Engineer: The target is the bacterial addiction module toxin RelE: MKNFGKKQKNMPKIFWKNSVLRDIKNIDTKMQNSIRKIVENEIASNPNKGKPLKGFFNKCYSYRIGNYRIIYTAVHDGILILRVGHRKDVYRE

The starting nanobody, numbered sequentially along its chain, is: EVQLVESGGGLVQAGESLRLSCAASGSTSDIFAMGWYRQPPGKQREGVAAIVITDATIYAESVKGRFAISKANAKNTVYLQMNSLRPEDTAVYYCKVLRGFGEYWGQGTQVTVSS

The predicted pose of the binder on its target:
Amino acid sequence: MKNFGKKQKNMPKIFWKNSVLRDIKNIDTKMQNSIRKIVENEIASNPNKGKPLKGFFNKCYSYRIGNYRIIYTAVHDGILILRVGHRKDVYRE
Amino acid sequence: EVQLVESGGGLVQAGESLRLSCAASGSTSDIFAMGWYRQPPGKQREGVAAIVITDATIYAESVKGRFAISKANAKNTVYLQMNSLRPEDTAVYYCKVLRGFGEYWGQGTQVTVSS
Repeated sequence: MKNFGKKQKNMPKIFWKNSVLRDIKNIDTKMQNSIRKIVENEIASNPNKGKPLKGFFNKCYSYRIGNYRIIYTAVHDGILILRVGHRKDVYRE
Repeated sequence: EVQLVESGGGLVQAGESLRLSCAASGSTSDIFAMGWYRQPPGKQREGVAAIVITDATIYAESVKGRFAISKANAKNTVYLQMNSLRPEDTAVYYCKVLRGFGEYWGQGTQVTVSS
């Protein structure tokens, strides 16, 4: 067996604003788990999977999960989750 | 909800400097990005500089090396230091903040650069 397990990817750290952690608790538990898994398994491993926000704030990204969106940005060694919100609330300017 | 007040504009000669300020008040706890746009005479509004709460910055190519954006978190204030000003920098400068999923704009401040 070759030594394939010796080469491990560096996993980005995941940081959450306190306001986001509070907001997530208002979401049903099944969706909370889905959001957590998406952040850990999809966004952290490839932050470019989300779409950059339009215009000049394109260092922030948006990722859709069901009726929710996750707003995040890159930081040193990881990502920072800035907002999680329902799509209906997200469309207001 | 969020009120933005810009200041620091004015009339200056080419090569001089100005510093713009934008103070945010109201419901500011969820602001995650702040920035400056400008509208030159007879042209569309364009981005100038932005800063994310992580201190990551974005600049328009035309202002890189001349303009610097910064923030004072305790004051909910974003600044734009504009050095080596040129006549083409003449515009109304607008502060913009992103809070949650909303955008908020200031009323604008005039910057006029004469040759």

Analyst: All effects on binding are estimated from computed structures, and none has been tested experimentally.

Engineer: Could the binder substitutions F32R, G35S and E103M together weaken the interaction?

Analyst: Yes, they likely weaken it, so the starting design remains the current lead. Binder F32, in CDR1, rests against target C60, I71 and L82, while binder G35 grazes target F57 and binder E103 sits near the like-charged target E93. Arginine may suit that nonpolar patch poorly, but this design has no reliable pose, and the three effects cannot be separated.

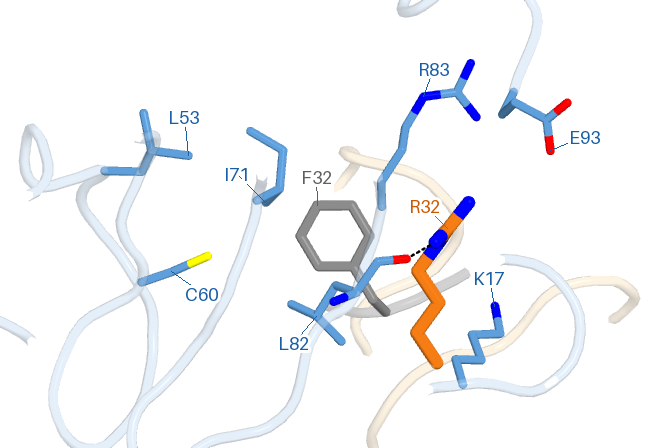
Binder F32R near target C60, I71 and L82, with the old side chain gray, the new one orange and target residues blue. Throughout, dashed lines are the polar contacts of just the one model drawn; a bond that most other predictions lack is treated as absent in the text.

Engineer: If G100S in CDR3 were the only difference, would binding remain the same?

Analyst: No, it is predicted to increase greatly, making this the current lead. Glycine only brushes target R83, whereas S100 makes a backbone hydrogen bond with target R69. The pose shifts, and binder S27, S29 and D30 gain hydrogen bonds to target R92 or R83, while contacts with target S19, L80 and L82 are lost. The benefit may come from this whole rearrangement.

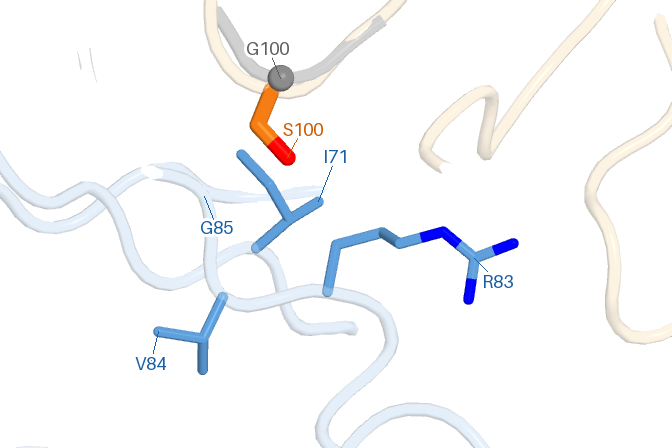
Binder G100S near target I71, R83, V84 and G85, with the old binder laid onto the new pose.

Engineer: Is F101D favourable or unfavourable for binding?

Analyst: Strongly unfavourable in the prediction, so it is dropped. This CDR3 ring lies across target N67 to R69 and G85 to R87. A short, charged aspartate probably cannot replace such broad packing, and the binder's placement becomes uncertain.

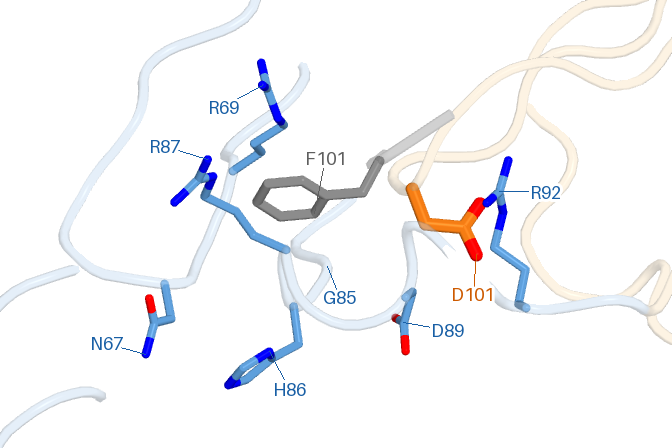
Binder F101D beside target N67, R69, G85, H86 and R87.

Engineer: Could I58T in CDR2 weaken the interaction?

Analyst: Unlikely; it is expected to strengthen it, and joins the current lead. Both side chains contact target F56, but with threonine, binder framework residue A60 reaches that ring too. The smaller residue may let this face settle closer.

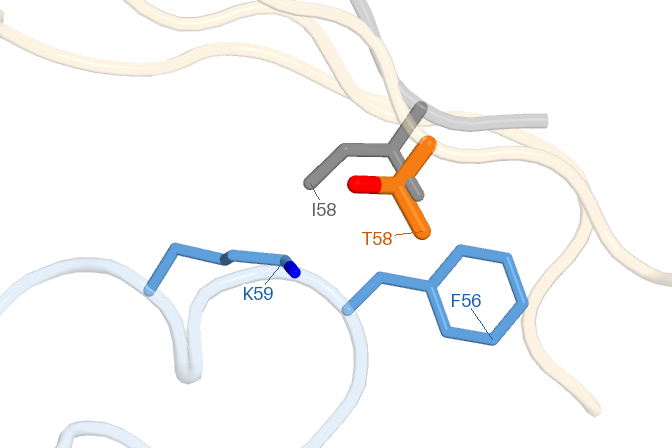
Binder I58T beside target F56 and K59.

Engineer: With F32L as the only change, would binding stay the same?

Analyst: No, predicted binding falls sharply, so phenylalanine stays. Here it touches target L53, C60, I71 and R83, and leucine yields no dependable pose. Leucine is also hydrophobic, so this arrangement may depend on the ring's size or flat shape.

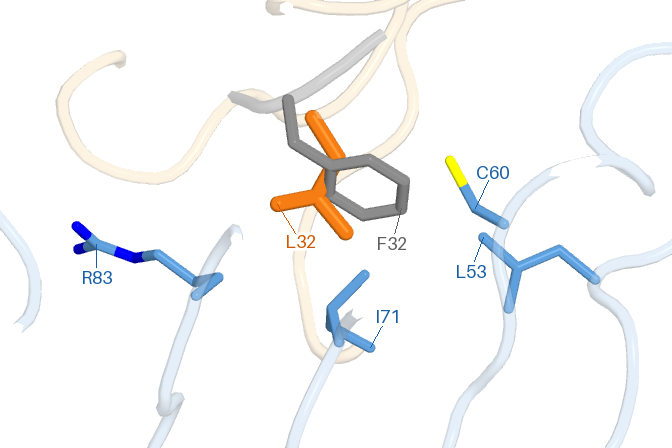
Binder F32L among target L53, C60, I71 and R83.

Engineer: Does D30N in CDR1 help or hurt?

Analyst: It hurts predicted binding and is set aside. Binder D30 lies near the negative target D89. Asparagine removes that repulsion, hydrogen bonds to D89 and leans on target R83, which all sounds helpful. However, binder F32 loses its own contact with R83, which may outweigh those gains.

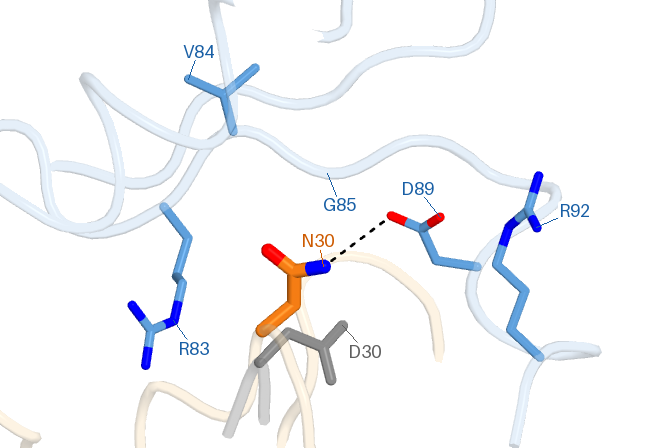
Binder D30N near target R83, D89 and R92.

Engineer: Could S29G, I53L and T54I together weaken the interaction?

Analyst: Yes, a large loss is predicted, and the current lead stands. In CDR1, position 29 loses its backbone hydrogen bond to target R83. In CDR2, L53 retains contact with target K17 and L82, while I54 loses threonine's light touch on target L80 and L82. Binder F101 gains target V90, but binder F32 loses packing and S100 loses its bond to target R69. The disturbance is spread out, with no single substitution clearly responsible.

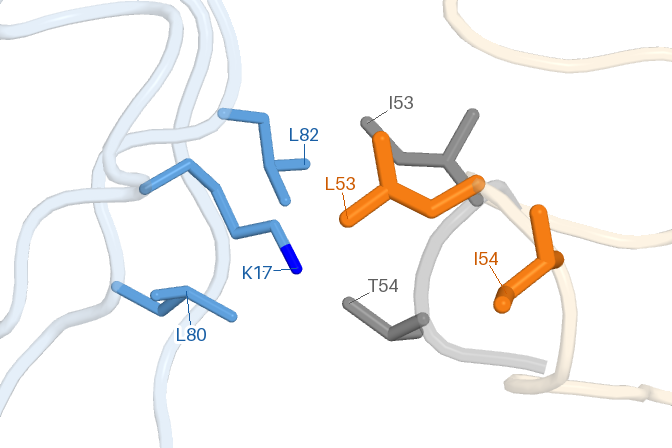
Binder I53L and T54I near target K17, L80 and L82.

Engineer: Would binding be unchanged with S27Q, I53E and K96W?

Analyst: No, it is computed to drop steeply, and none is kept. Binder E53 adds salt bridges to target K17 and R83. Binder W96 keeps target F57 and adds K54, which also pairs with binder E103. Against that, binder positions 27 and 99 lose hydrogen bonds to the target backbone, and binder A60 leaves target F56. The salt bridges may not repay those losses or the cost of placing a charge against target L82.

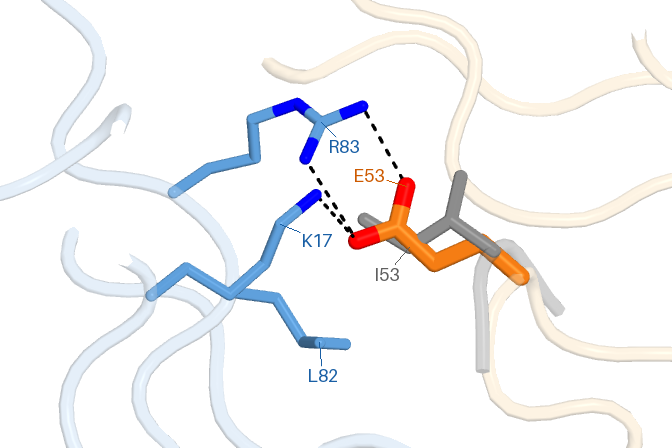
Binder I53E beside target K17, L82 and R83.

Engineer: Is T58Y favourable or unfavourable?

Analyst: Unfavourable, by prediction, so threonine stays. Tyrosine keeps target F56 and adds K59, but binder A60 comes off target F56 and binder K96 off target F57. With threonine ahead of both isoleucine and tyrosine, a compact residue seems to leave its neighbours more room to pack.

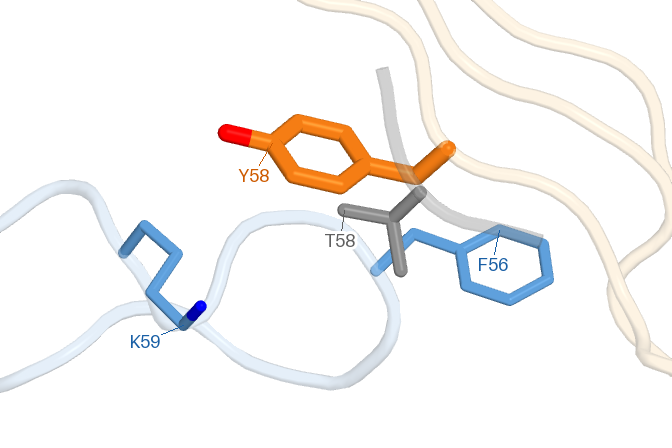
Binder T58Y beside target F56 and K59.

Engineer: Could R99S in CDR3 weaken the interaction?

Analyst: Unlikely; predicted binding stays similar, and the current lead is retained. Arginine's hydrogen bond to the backbone of target D89 gives way to a backbone hydrogen bond with target Y91. As the pose shifts, binder F32 trades target L53 for L82 and Y91, and binder S29 gains a hydrogen bond while S27 and S100 lose theirs. These exchanges appear to cancel.

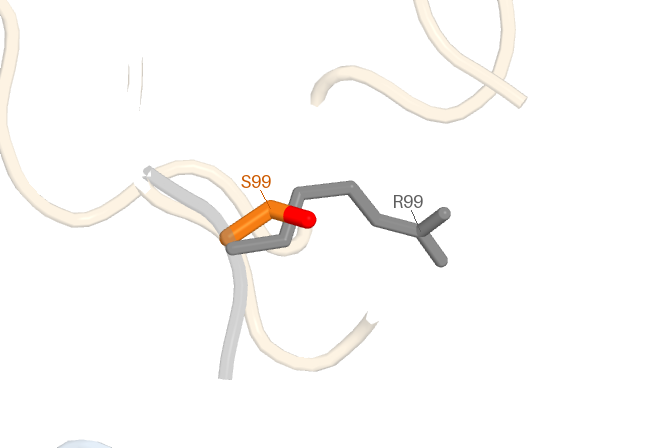
Binder R99S, with the old binder laid onto the new pose and no target residue close enough to draw.

Engineer: If A33F in CDR1 were the only difference, would binding hold steady?

Analyst: No, it is expected to decrease, so alanine stays. Either residue touches target F57. With the larger ring, binder V52 and T58 also reach F57, but binder Y37 loses it, and binder F32 and V52 lose target C60. The added bulk probably displaces useful packing.

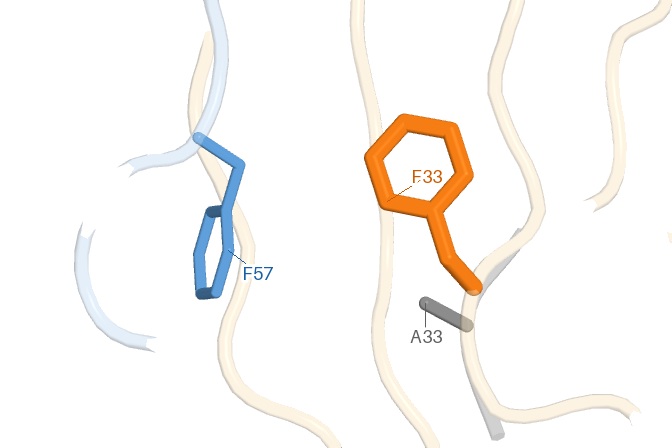
Binder A33F beside target F57.

Engineer: Is the combination of D30N, V52I and G102N favourable or unfavourable?

Analyst: Favourable in the prediction, and it becomes the current lead. In CDR2, the longer I52 keeps target C60 and adds K59. Binder N30 leaves the vicinity of target D89 and makes only glancing contacts, while N102 skims target V90 where glycine has no steady partner. The pose shifts: binder A56 gains target K59, binder L98 gains target L53, and binder F32 exchanges target L53 and C60 for L82. Since D30N alone is unfavourable, the benefit presumably needs one or both of its companions.

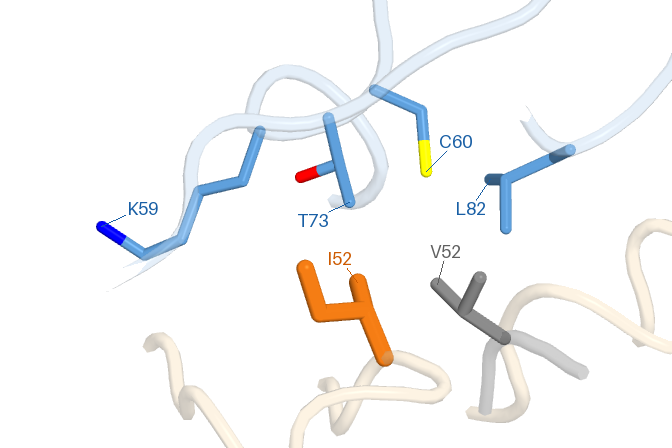
Binder V52I near target K59, C60, T73 and L82.

Engineer: Could E103Y in CDR3 weaken the interaction?

Analyst: Unlikely; it is expected to stay similar, and the substitution is not adopted. Glutamate only grazes target K54 and F57. Tyrosine settles against F57, but binder L98 loses target L53, possibly offsetting the new aromatic contact.

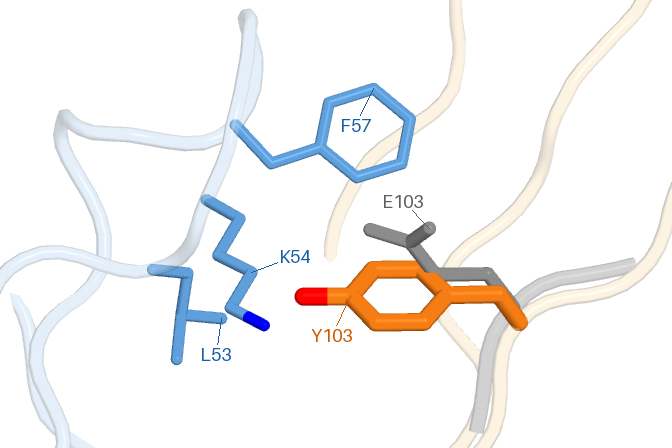
Binder E103Y near target L53, K54 and F57.

Engineer: Would T54D alone leave binding the same?

Analyst: No, a large decrease is predicted, so threonine stays. It sits lightly against target T73, A74, V75 and L80, and the aspartate design cannot be placed reliably. A charge beside this mostly nonpolar strand surface may lose water without finding a partner.

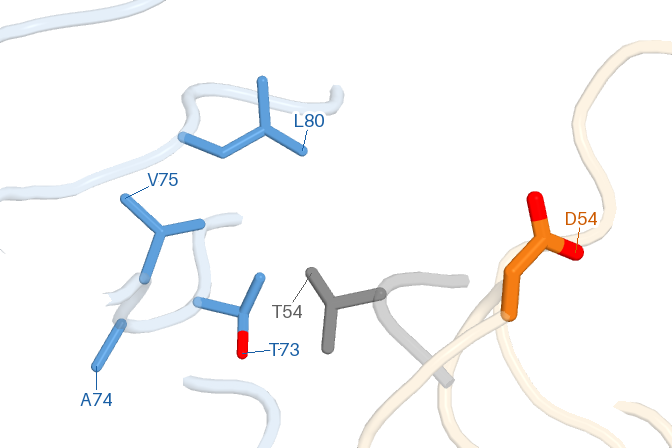
Binder T54D near target T73, A74, V75 and L80, with the variant laid onto the earlier design's pose.

Engineer: Do G35A, Y59L and F101P together help or hurt?

Analyst: They hurt predicted binding badly and are discarded. Binder A35 gains packing against target F57, and position 59 still only brushes target F56. Binder F101 covers target R69, I71, R83, G85 and V90, whereas proline meets only D89. Losing the ring is a plausible cause, given F101D, though binder Y37 also loses its hydrogen bond to the backbone of target F56.

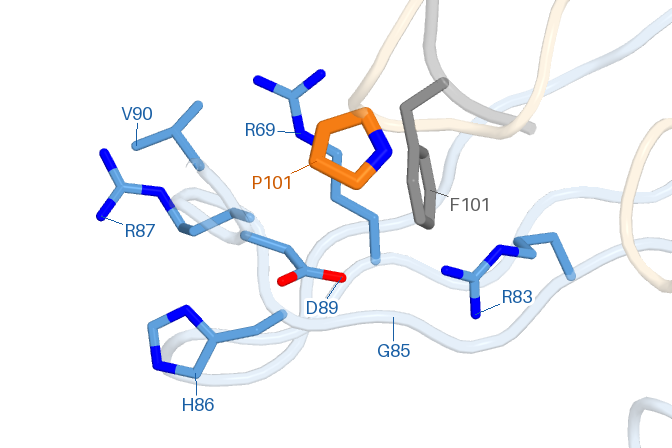
Binder F101P near target R69, R83, G85, D89 and V90.

Engineer: Could N102R weaken the interaction?

Analyst: Unlikely; modelled binding is about the same, and asparagine stays. Arginine replaces a faint contact with target V90 with a hydrogen bond to the backbone of target E93. That residue ends the chain, where mobility and competing water may make a bond worth little.

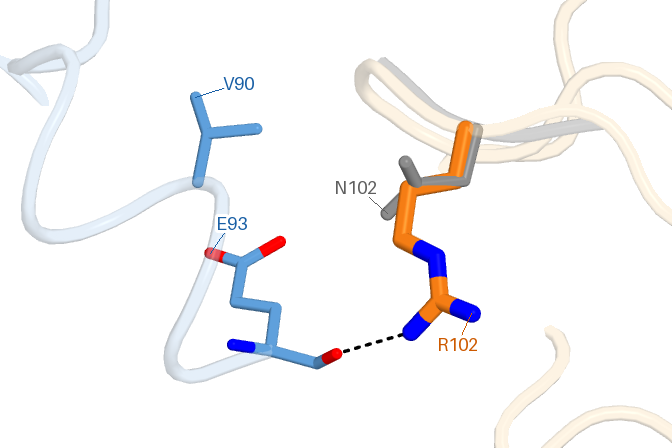
Binder N102R near target V90 and E93.

Engineer: With F32I, F101Y and Y104F, would binding remain the same?

Analyst: No, it is predicted to fall greatly, leaving the current lead in place. Binder F32 lies against target K17, I71, L82 and R83, while isoleucine just grazes I71 and L82. Binder Y101 retains only target R69, and position 104 has no stable contact either way. Isoleucine's branching or tyrosine's hydroxyl may spoil the fit, but neither is isolated here.

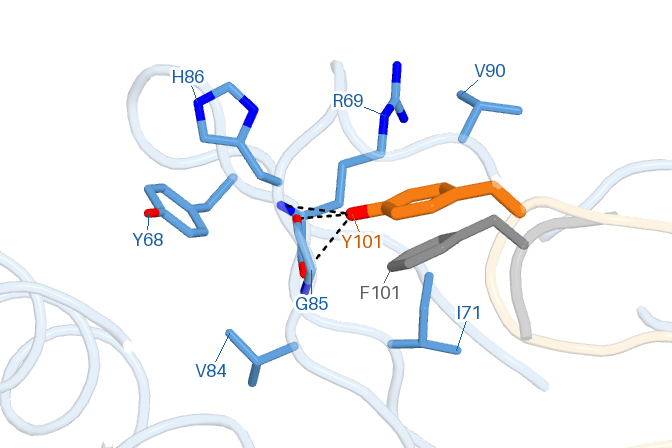
Binder F101Y near target R69, I71, G85 and V90.

Engineer: On the current lead, is F32L favourable or unfavourable?

Analyst: Neither; the prediction looks neutral, and phenylalanine is retained. Leucine gives up target K17 and R83 but holds I71 and L82. The same substitution is very costly in the earlier lead, so the need for a ring seems to depend on the pose and surrounding residues.

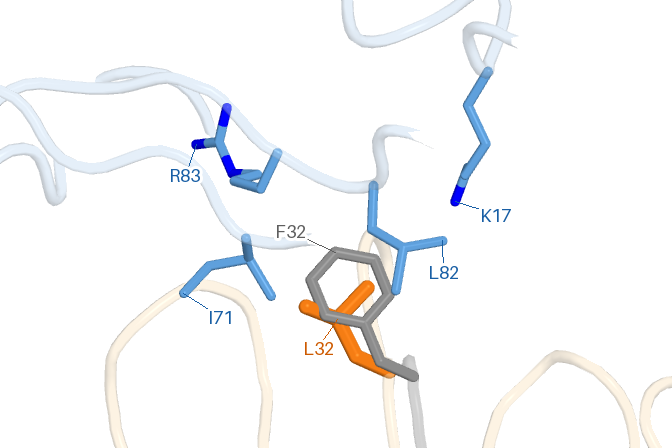
Binder F32L among target K17, I71, L82 and R83.

Engineer: Could R99K weaken the interaction?

Analyst: Unlikely; expected binding is similar, and arginine stays. In this pose neither side chain has a lasting target contact, and both are positive, which probably explains the indifference.

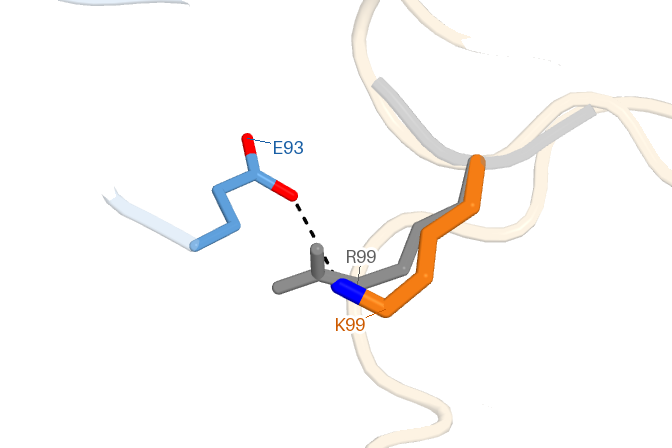
Binder R99K with target E93.

Engineer: Which design comes out best overall?

Analyst: The one carrying D30N, V52I, I58T, G100S and G102N, predicted to bind far better than the start: EVQLVESGGGLVQAGESLRLSCAASGSTSNIFAMGWYRQPPGKQREGVAAIIITDATTYAESVKGRFAISKANAKNTVYLQMNSLRPEDTAVYYCKVLRSFNEYWGQGTQVTVSS

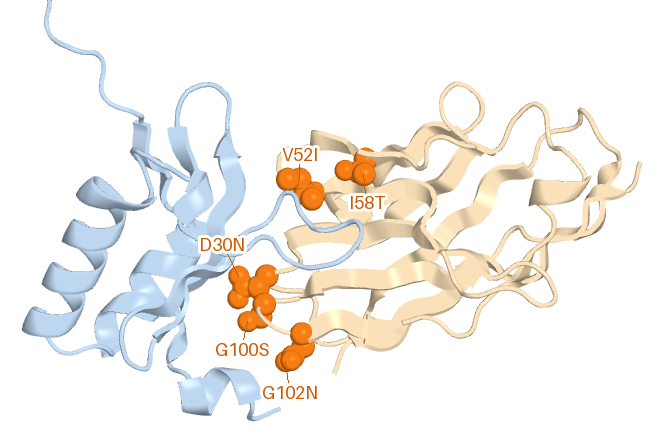
The whole final complex, with the target pale blue, the binder pale orange and side chains that differ from the start as orange spheres.

Engineer: What does this target want from a binder?

Analyst: The predictions favour hydrophobic packing on two areas. On the target's strands around I71, L82 and R83, they favour binder F101, supported by I53 and a large nonpolar residue at 32. Phenylalanine is the safer choice at 32, with leucine matching it only in the final background. Nearby, they prefer serine to glycine at binder position 100, which ends up hydrogen bonded to target R83.

Along the target loop from L53 to C60, especially F56 and F57, they favour compact binder residues A33 and T58, alongside A50 and A60. Binder I52, K96 and L98 pack around them, and Y37 bonds to the target backbone.

They disfavour bulky rings at binder positions 33 and 58, aspartate at 54, and every design that replaces F101. Positions 99, 102 and 103 tolerate the single substitutions tried. New hydrogen bonds or salt bridges are no assurance of better predicted binding when existing packing is lost, and a substitution needs judging afresh whenever the pose moves.